A minibinder against an Electrothrix HPt domain-containing protein

A phenylalanine on a target helix was the landmark of this site, with side chains from two binder helices gathered around its ring. The target was a histidine-containing phosphotransfer (HPt) domain-containing protein from Electrothrix, and the binder was an 81-residue, three-helix miniprotein.

Target sequence: MSEKLPRSLPCLDIQAGIKQLEGNKDLYIKLLKKFAECNHDLAKKITDNLANNEEKKARIQAHSTKGVSGSLGATELYLASAALEIAITQGKTENALQDFATILKTVLRSIAALLHDLEDNDPAPTTEKDVDLDILLPLLEKLDAYLRVGDFNALGCYVNLQKIVRNTVVTEEVNTWEAYINRFEYKQVAEKLAMLQIRLRNRTF

Starting binder: NREEDEETFERLMELIKKQIRRVRKKKDDDDDDKKRKIRRILRQARIDLIAFLILNKVDPEVAEKALKRLEKFVEEVKRRL

Folding the sequences together gives this model.
Amino acid sequence: MSEKLPRSLPCLDIQAGIKQLEGNKDLYIKLLKKFAECNHDLAKKITDNLANNEEKKARIQAHSTKGVSGSLGATELYLASAALEIAITQGKTENALQDFATILKTVLRSIAALLHDLEDNDPAPTTEKDVDLDILLPLLEKLDAYLRVGDFNALGCYVNLQKIVRNTVVTEEVNTWEAYINRFEYKQVAEKLAMLQIRLRNRTF
Amino acid sequence: NREEDEETFERLMELIKKQIRRVRKKKDDDDDDKKRKIRRILRQARIDLIAFLILNKVDPEVAEKALKRLEKFVEEVKRRL
């Protein structure tokens, strides 16, 4: 279920980020959450690497951040990452690192604010909800079709499925597919999905 | 770890190539339709690369190489359109 999202927050152009993901709001939110979890201490790590004369590691960290931040709608972070990468190569990093750290902190606060707002408007259920087979079965068929042909829509479809089955009897089983989806091991997921489809249809009939 | 990240990226590249080959084999599509479908595949491949890098906490050195390799591959495919 798509949530109504603000157009932007400080240093985070949400509309642009969703557009770059072809309108997949659920995938966008998932990527933002994971980005924040993985990068909460990134500025400190880069600072430490520079202090320890690990300039190559620091440059690679800046480059990697540049590579993903533009796709998330974090244009200022993209530019700060690019500037930091150049500054590391030139050996004068203080201003670029400070700008990077400030912008990263702002992006992380914007992500936290967005996630908090989404939780307030869609709190986790206190009880396990019923599986709606009229919704679930077509979604499984759609995912299966993507997996069989190796279609890139498989990830977005899986993220939607994961949200739909949250707090149901199939939540944990569907969650075990995530690692395989993230590794593009689509055949293994298709096999697991087929077994679930059979069990669900037999329970219906 | 780095070996798993590299293997996963190679699977992504094989999926991209498979999708492009499937479009090129379509007898009913004219050249403009094939170009549109291939451009869509390249956009989706970029999405999957970014998702891969974030969701798997990909090692920064692997991430740098993967970003550069996909960019080069995308430009090569576009040049041949």
């Amino acid at each position: 279920m798509s949530e109504k999202l603000p157009r932007s927050l400080p240093c985070l152009d949400i509309q642009a980020g969703i557009k770059q993901l072809e309108g997949n709001k659920d995938l966008y939110i998932k990527l933002l959450k994971k980005f924040a979890e993985c990068n909460h201490d990134l500025a400190k790590k880069i600072t430490d690497n520079l202090a320890n004369n690990e300039e190559k590691k620091a440059r690679i960290q800046a480059h990697s951040t540049k590579g993903v931040s533009g796709s998330l709608g974090a244009t200022e972070l993209y530019l700060a990452s690019a500037a930091l990468e150049i500054a590391i190569t030139q050996g004068k990093t203080e201003n670029a690192l400070q700008d990077f750290a400030t912008i990263l902190k702002t992006v992380l606060r914007s992500i936290a604010a967005l996630l908090h707002d989404l939780e307030d408007n869609d709190p986790a259920p206190t009880t396990e909800k019923d599986v709606d087979l009229d919704i679930l079965l077509p979604l499984l068929e759609k995912l299966d079709a993507y997996l069989r042909v190796g279609d890139f829509n498989a990830l977005g479809c899986y993220v939607n499925l994961q949200k739909i089955v949250r707090n149901t009897v199939v939540t944990e089983e569907v969650n075990t597919w995530e690692a395989y989806i993230n590794r593009f091991e689509y055949k293994q997921v298709a096999e697991k999905l087929a077994m679930l489809q059979i069990r669900l249809r037999n329970r219906t009939f | 770890n780095r070996e798993e990240d590299e293997e996963t990226f190679e699977r992504l590249m094989e999926l991209i190539k498979k999708q492009i080959r499937r479009v090129r084999k379509k007898k009913d599509d004219d050249d403009d339709d094939k170009k549109r479908k291939i451009r869509r595949i390249l956009r989706q491949a970029r999405i999957d690369l970014i998702a891969f890098l974030i969701l798997n906490k990909v090692d920064p050195e692997v991430a740098e190489k993967a970003l550069k390799r996909l960019e080069k591959f995308v430009e090569e495919v576009k040049r041949r359109l």

Nothing was measured: all structures were predicted, and each outcome came from comparing modelled interfaces. Every trial was made on the parent, the best design so far, and its substitutions were carried forward only if they improved on it. Substitutions always refer to the binder.

Trial 1. L55Y/E61D weakened the modelled interaction. On helix 2, L55 had packed against target K30, L31, K34 and N182. Tyrosine added a hydrogen bond to target E178 but gave up K30. On helix 3, the shorter aspartate only grazed target I60, where E61 had packed. Either loss of packing may have outweighed the new bond.

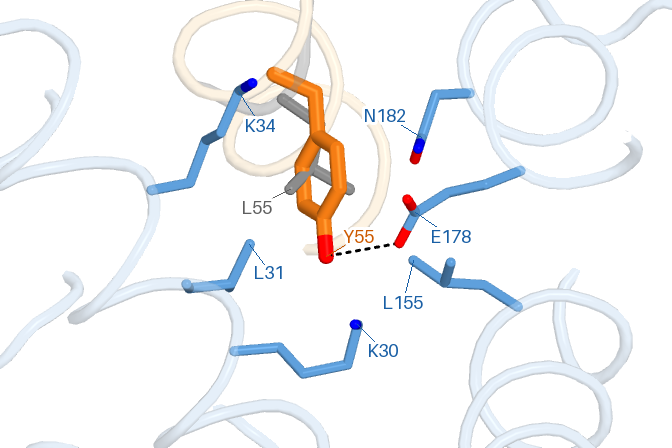
L55Y beside target K30, L31, K34, E178 and N182, with the old side chain gray, the new one orange and target residues blue. The close-ups each come from a single predicted structure, whose polar contacts are dashed; the text counts only contacts that most of the models share.

Trial 2. With R22Y/L53Y/E64Y, computed binding fell sharply. On helix 1, R22 had hydrogen-bonded to the backbone of target V149, whereas tyrosine found no lasting partner. Y53 kept its contact with target V68 and added S64. Position 64, on helix 3, exchanged a salt bridge with target R59 for a hydrogen bond and packing on I60. Lost charge pairing and added bulk were both plausible causes.

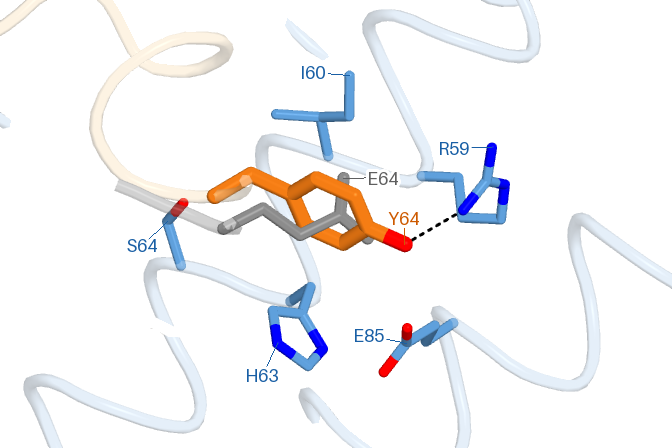
E64Y with target R59, I60, H63, S64 and E85.

Trial 3. L15I/A45F/L55D brought a large predicted loss. I15 retained the leucine's contacts with target F152, F184 and Y186, and F45 lay against F152 as alanine had. The clearest change was at 55, where aspartate lost the leucine's packing. A short, charged side chain is a poor match for target L31 and the hydrocarbon stems of lysines, although the other substitutions may have contributed.

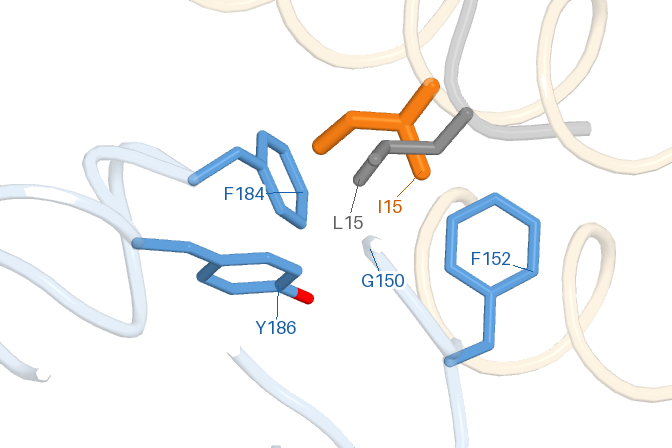
L15I among target G150, F152, F184 and Y186.

Trial 4. D48N/I50T left predicted affinity about the same. Both positions lay on helix 2. Asparagine packed on target F152 and F184 just as aspartate had, without the charge. Threonine preserved the isoleucine's contacts with target V68 and S71 and hydrogen-bonded to the serine, perhaps compensating for its smaller nonpolar surface.

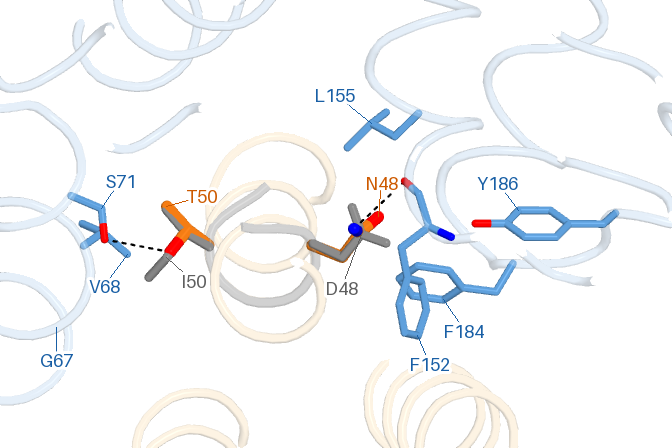
D48N and I50T with target V68, S71, F152 and F184.

Trial 5. A51F/N56S/E61D was computed to be unfavorable. Alanine 51, on helix 2, had only brushed target L31 and L155, while phenylalanine packed on both and on K30. Serine lost the hydrogen bond from N56 to the backbone of target N182, and D61 traded packing on target I60 for a salt bridge with K56. The new contacts apparently did not make up for those surrendered.

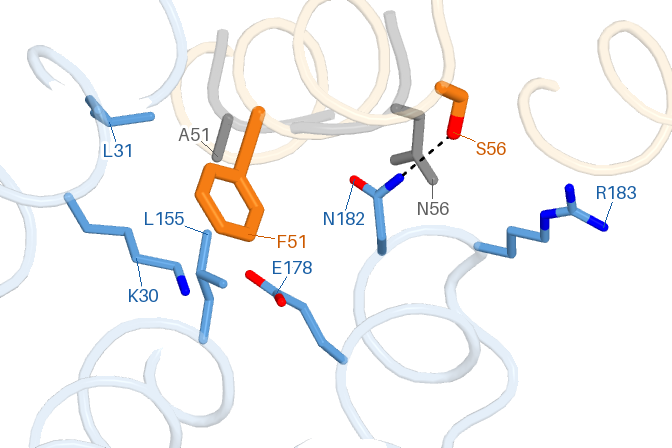
A51F and N56S near target K30, L31, L155 and N182.

Trial 6. Predicted affinity was lower for R11E/D48L/N56H. On helix 1, R11 had formed a salt bridge with target E185 and a hydrogen bond to the R183 backbone. Glutamate made neither. H56 rested against target N182 without the asparagine's hydrogen bond. L48 added target L155 to its aromatic neighbours, a reasonable chemical match, so the missing polar bonds seemed the likelier explanation.

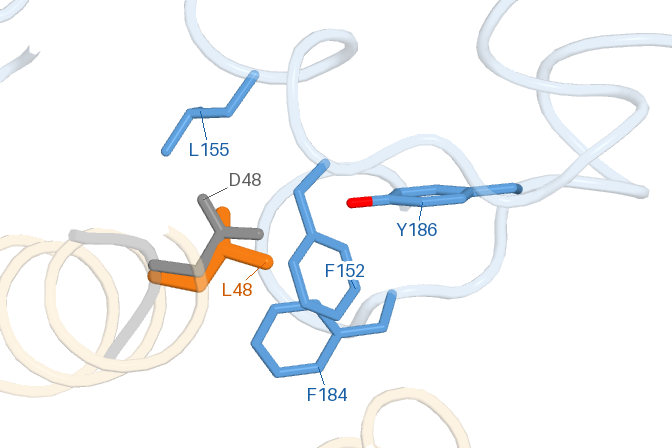
D48L with target F152, L155, F184 and Y186.

Trial 7. L12V/R46K/E64F lowered computed binding. On helix 1, the shorter valine still reached target F184 but no longer F152. On helix 2, lysine failed to reproduce the hydrogen bonds from R46 to target Q20 and S71. F64 packed on target I60 and H63 but, like the earlier tyrosine, could not form a salt bridge with R59. No single loss could be assigned the blame.

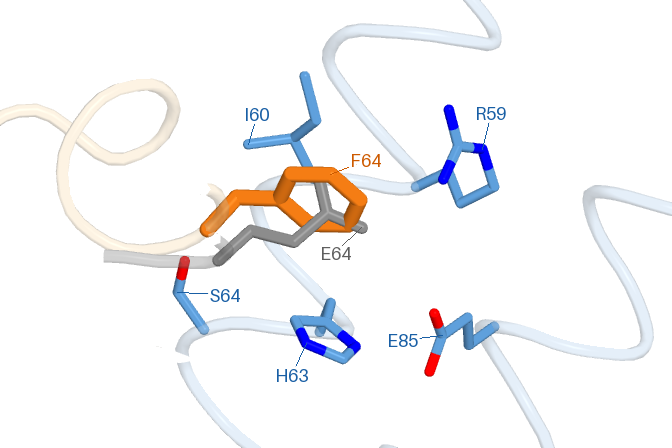
E64F beside target R59, I60 and H63.

Trial 8. T8A/D48N/K57N strengthened the modelled interaction and became the parent. A8, on helix 1, kept its contact with target R183 but left F184, while binder E4 and D5 gained a hydrogen bond and a salt bridge, respectively, with R183. N48 packed as before. In the loop after helix 2, N57 stayed against target C38 and removed a positive charge from beside K34, plausibly easing repulsion. D48N had brought no gain alongside I50T, which hinted at a role for the other substitutions without isolating it.

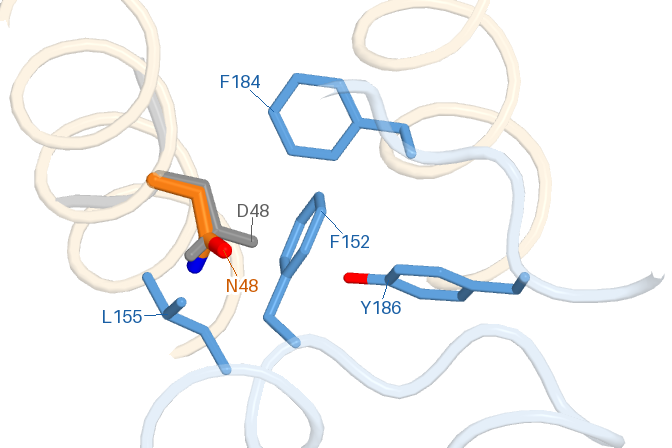
D48N with target F152, L155, F184 and Y186.

Trial 9. I16V/R40Q made little difference to computed binding. On helix 1, valine still touched target F152 despite being smaller. On helix 2, glutamine replaced the salt bridge from R40 to target E22 with a hydrogen bond. That charge pair appeared dispensable, though new contacts from binder N48 to the F152 backbone and L155 could have masked a cost.

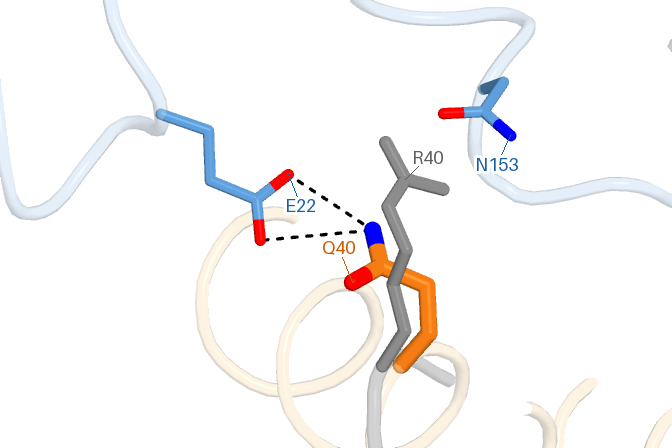
R40Q near target E22 and N153.

Trial 10. R46L/A63L gave neither a predicted gain nor a loss. R46 had no persistent target contact in this parent, and leucine made none either. On helix 3, L63 packed on target S64, which alanine had hardly reached. Meanwhile binder I50 and L53 lost contact with target V68, so packing seemed to have shifted rather than grown.

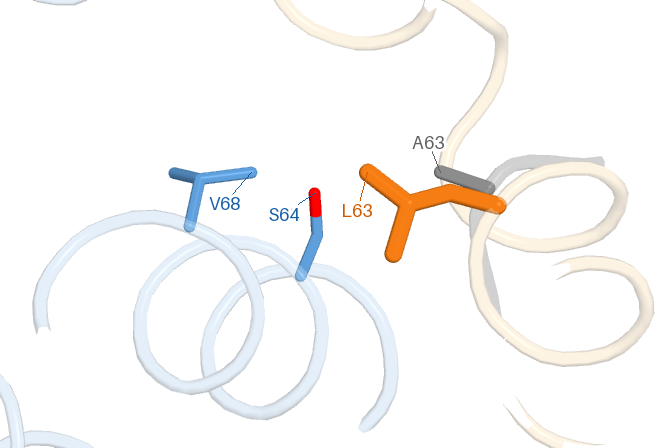
A63L beside target S64 and V68.

Trial 11. After K18M/P60A, the modelled interaction was essentially unchanged. Position 18, on helix 1, only skimmed the target around V149 with either side chain. On helix 3, alanine preserved the proline's packing against target I60 and Q61, suggesting that this contact did not need the ring.

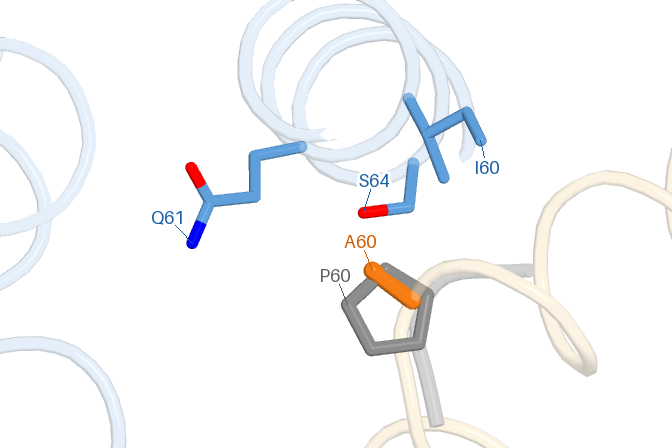
P60A with target I60, Q61 and S64.

Trial 12. Predicted affinity held steady with A8L/R22M. Leucine lay against target R183 as alanine had, and the salt bridge to that arginine passed from binder D5 to E4. Methionine lost the hydrogen bond from R22 to the target V149 backbone. Losing that bond was therefore unlikely, by itself, to explain the steep drop in trial 2.

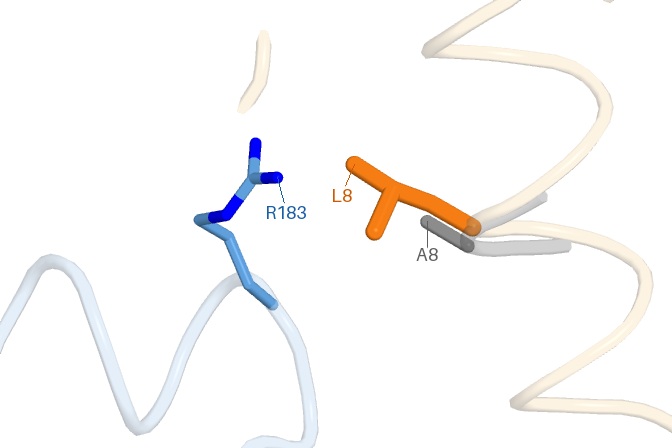
A8L against target R183.

Trial 13. I16L/Q44L produced a predicted gain and became the parent. Both leucines packed on target F152, as their predecessors had, and position 44, on helix 2, gave up a hydrogen bond to target E22. Binder Q19 gained a hydrogen bond to the F152 backbone, and R40 gained one to target N153. A more nonpolar, better-fitting surround for the ring was a plausible reason, but neither leucine was tested alone.

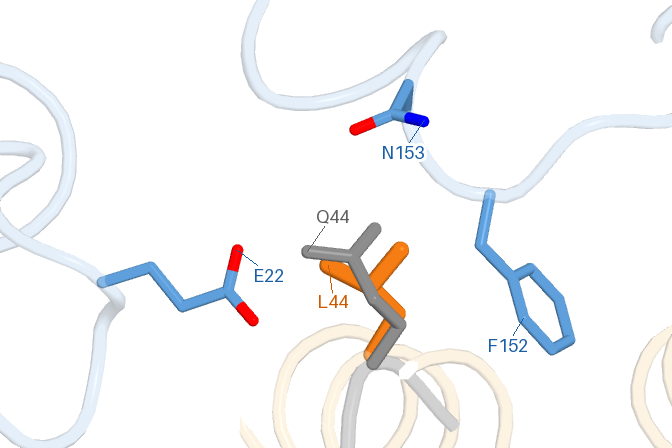
Q44L with target E22, F152 and N153.

Trial 14. Computed binding went down with L15Y/N48I/A51E. Y15 kept the leucine's partners, but nearby binder Q19 lost its packing on target G150 and D151 and its bond to the F152 backbone. I48 retained the asparagine's packing, but its side chain could not hydrogen-bond to that backbone. E51 placed a charge against target L31 and L155, probably an uncomfortable setting for a carboxylate.

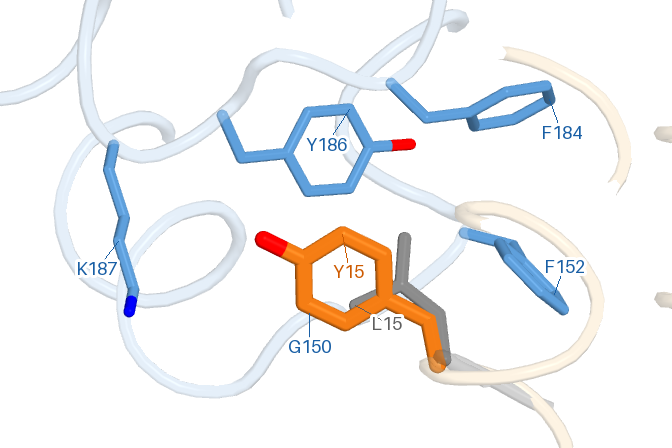
L15Y among target G150, F152, F184 and Y186.

Trial 15. R40Y/R46K/A63Q was computed to be roughly neutral. Tyrosine exchanged the salt bridge with target E22 for packing and kept a hydrogen bond to N153, again suggesting that position 40 needed no charge. K46, like the arginine, scarcely reached target S71. Q63 added a hydrogen bond to target S64 without evident benefit.

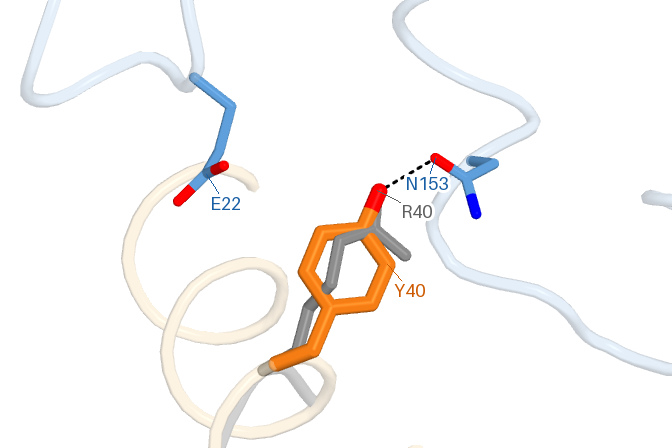
R40Y near target E22 and N153.

Trial 16. R11V/A51I resulted in lower predicted affinity. Valine kept contact with target F184 but lost the arginine's bonds to E185 and the R183 backbone. I51 packed on target L27, L31 and L155, yet binder I47 lost target L21 and E22, and binder L15 lost F184. Extra bulk at 51 may have displaced its neighbours, though its effect could not be separated from the loss of R11.

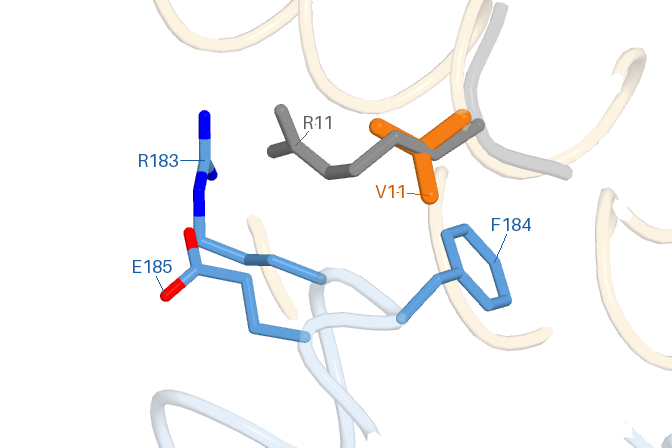
R11V with target R183, F184 and E185.

The best design came from trial 13. It carried T8A/I16L/Q44L/D48N/K57N and had a confidently predicted interface, with stronger computed binding than the start.

Final binder: NREEDEEAFERLMELLKKQIRRVRKKKDDDDDDKKRKIRRILRLARINLIAFLILNNVDPEVAEKALKRLEKFVEEVKRRL

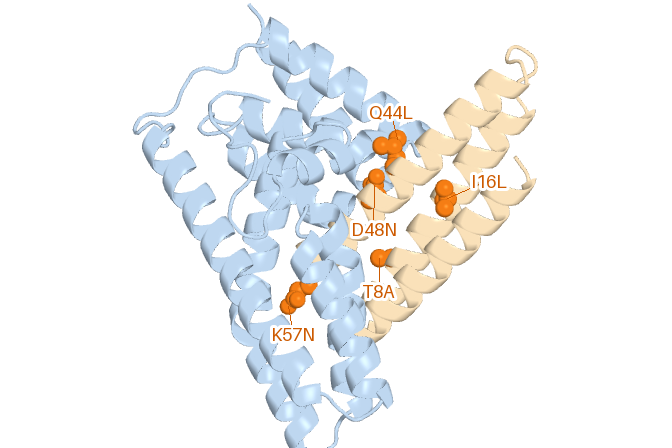
The whole final complex, with the target pale blue, the binder pale orange and side chains that differ from the start as orange spheres.

The predictions favored a largely nonpolar collar around target F152 and F184, built from binder L12, L15, L16, L44, A45 and F52, with neutral amides at 19 and 48 bonding to the target backbone. Along helix 2, I47, I54 and L55 covered the hydrophobic surface around target L21, L31, F35 and V68, although 47 and 54 were never varied. The favored polar partners were R11 for target E185, N56 for the N182 backbone and E64 for R59, with an uncharged residue at 57 near K34. Positions 8, 18, 40, 46, 50, 60 and 63 accepted at least some alternatives.

The predictions argued against enlarging A51, putting aromatics at 64, shortening E61, and replacing R11, L15, L55 or N56. Each of these recurred in designs with weaker computed binding, but always alongside other substitutions, so the individual warnings remained inferences.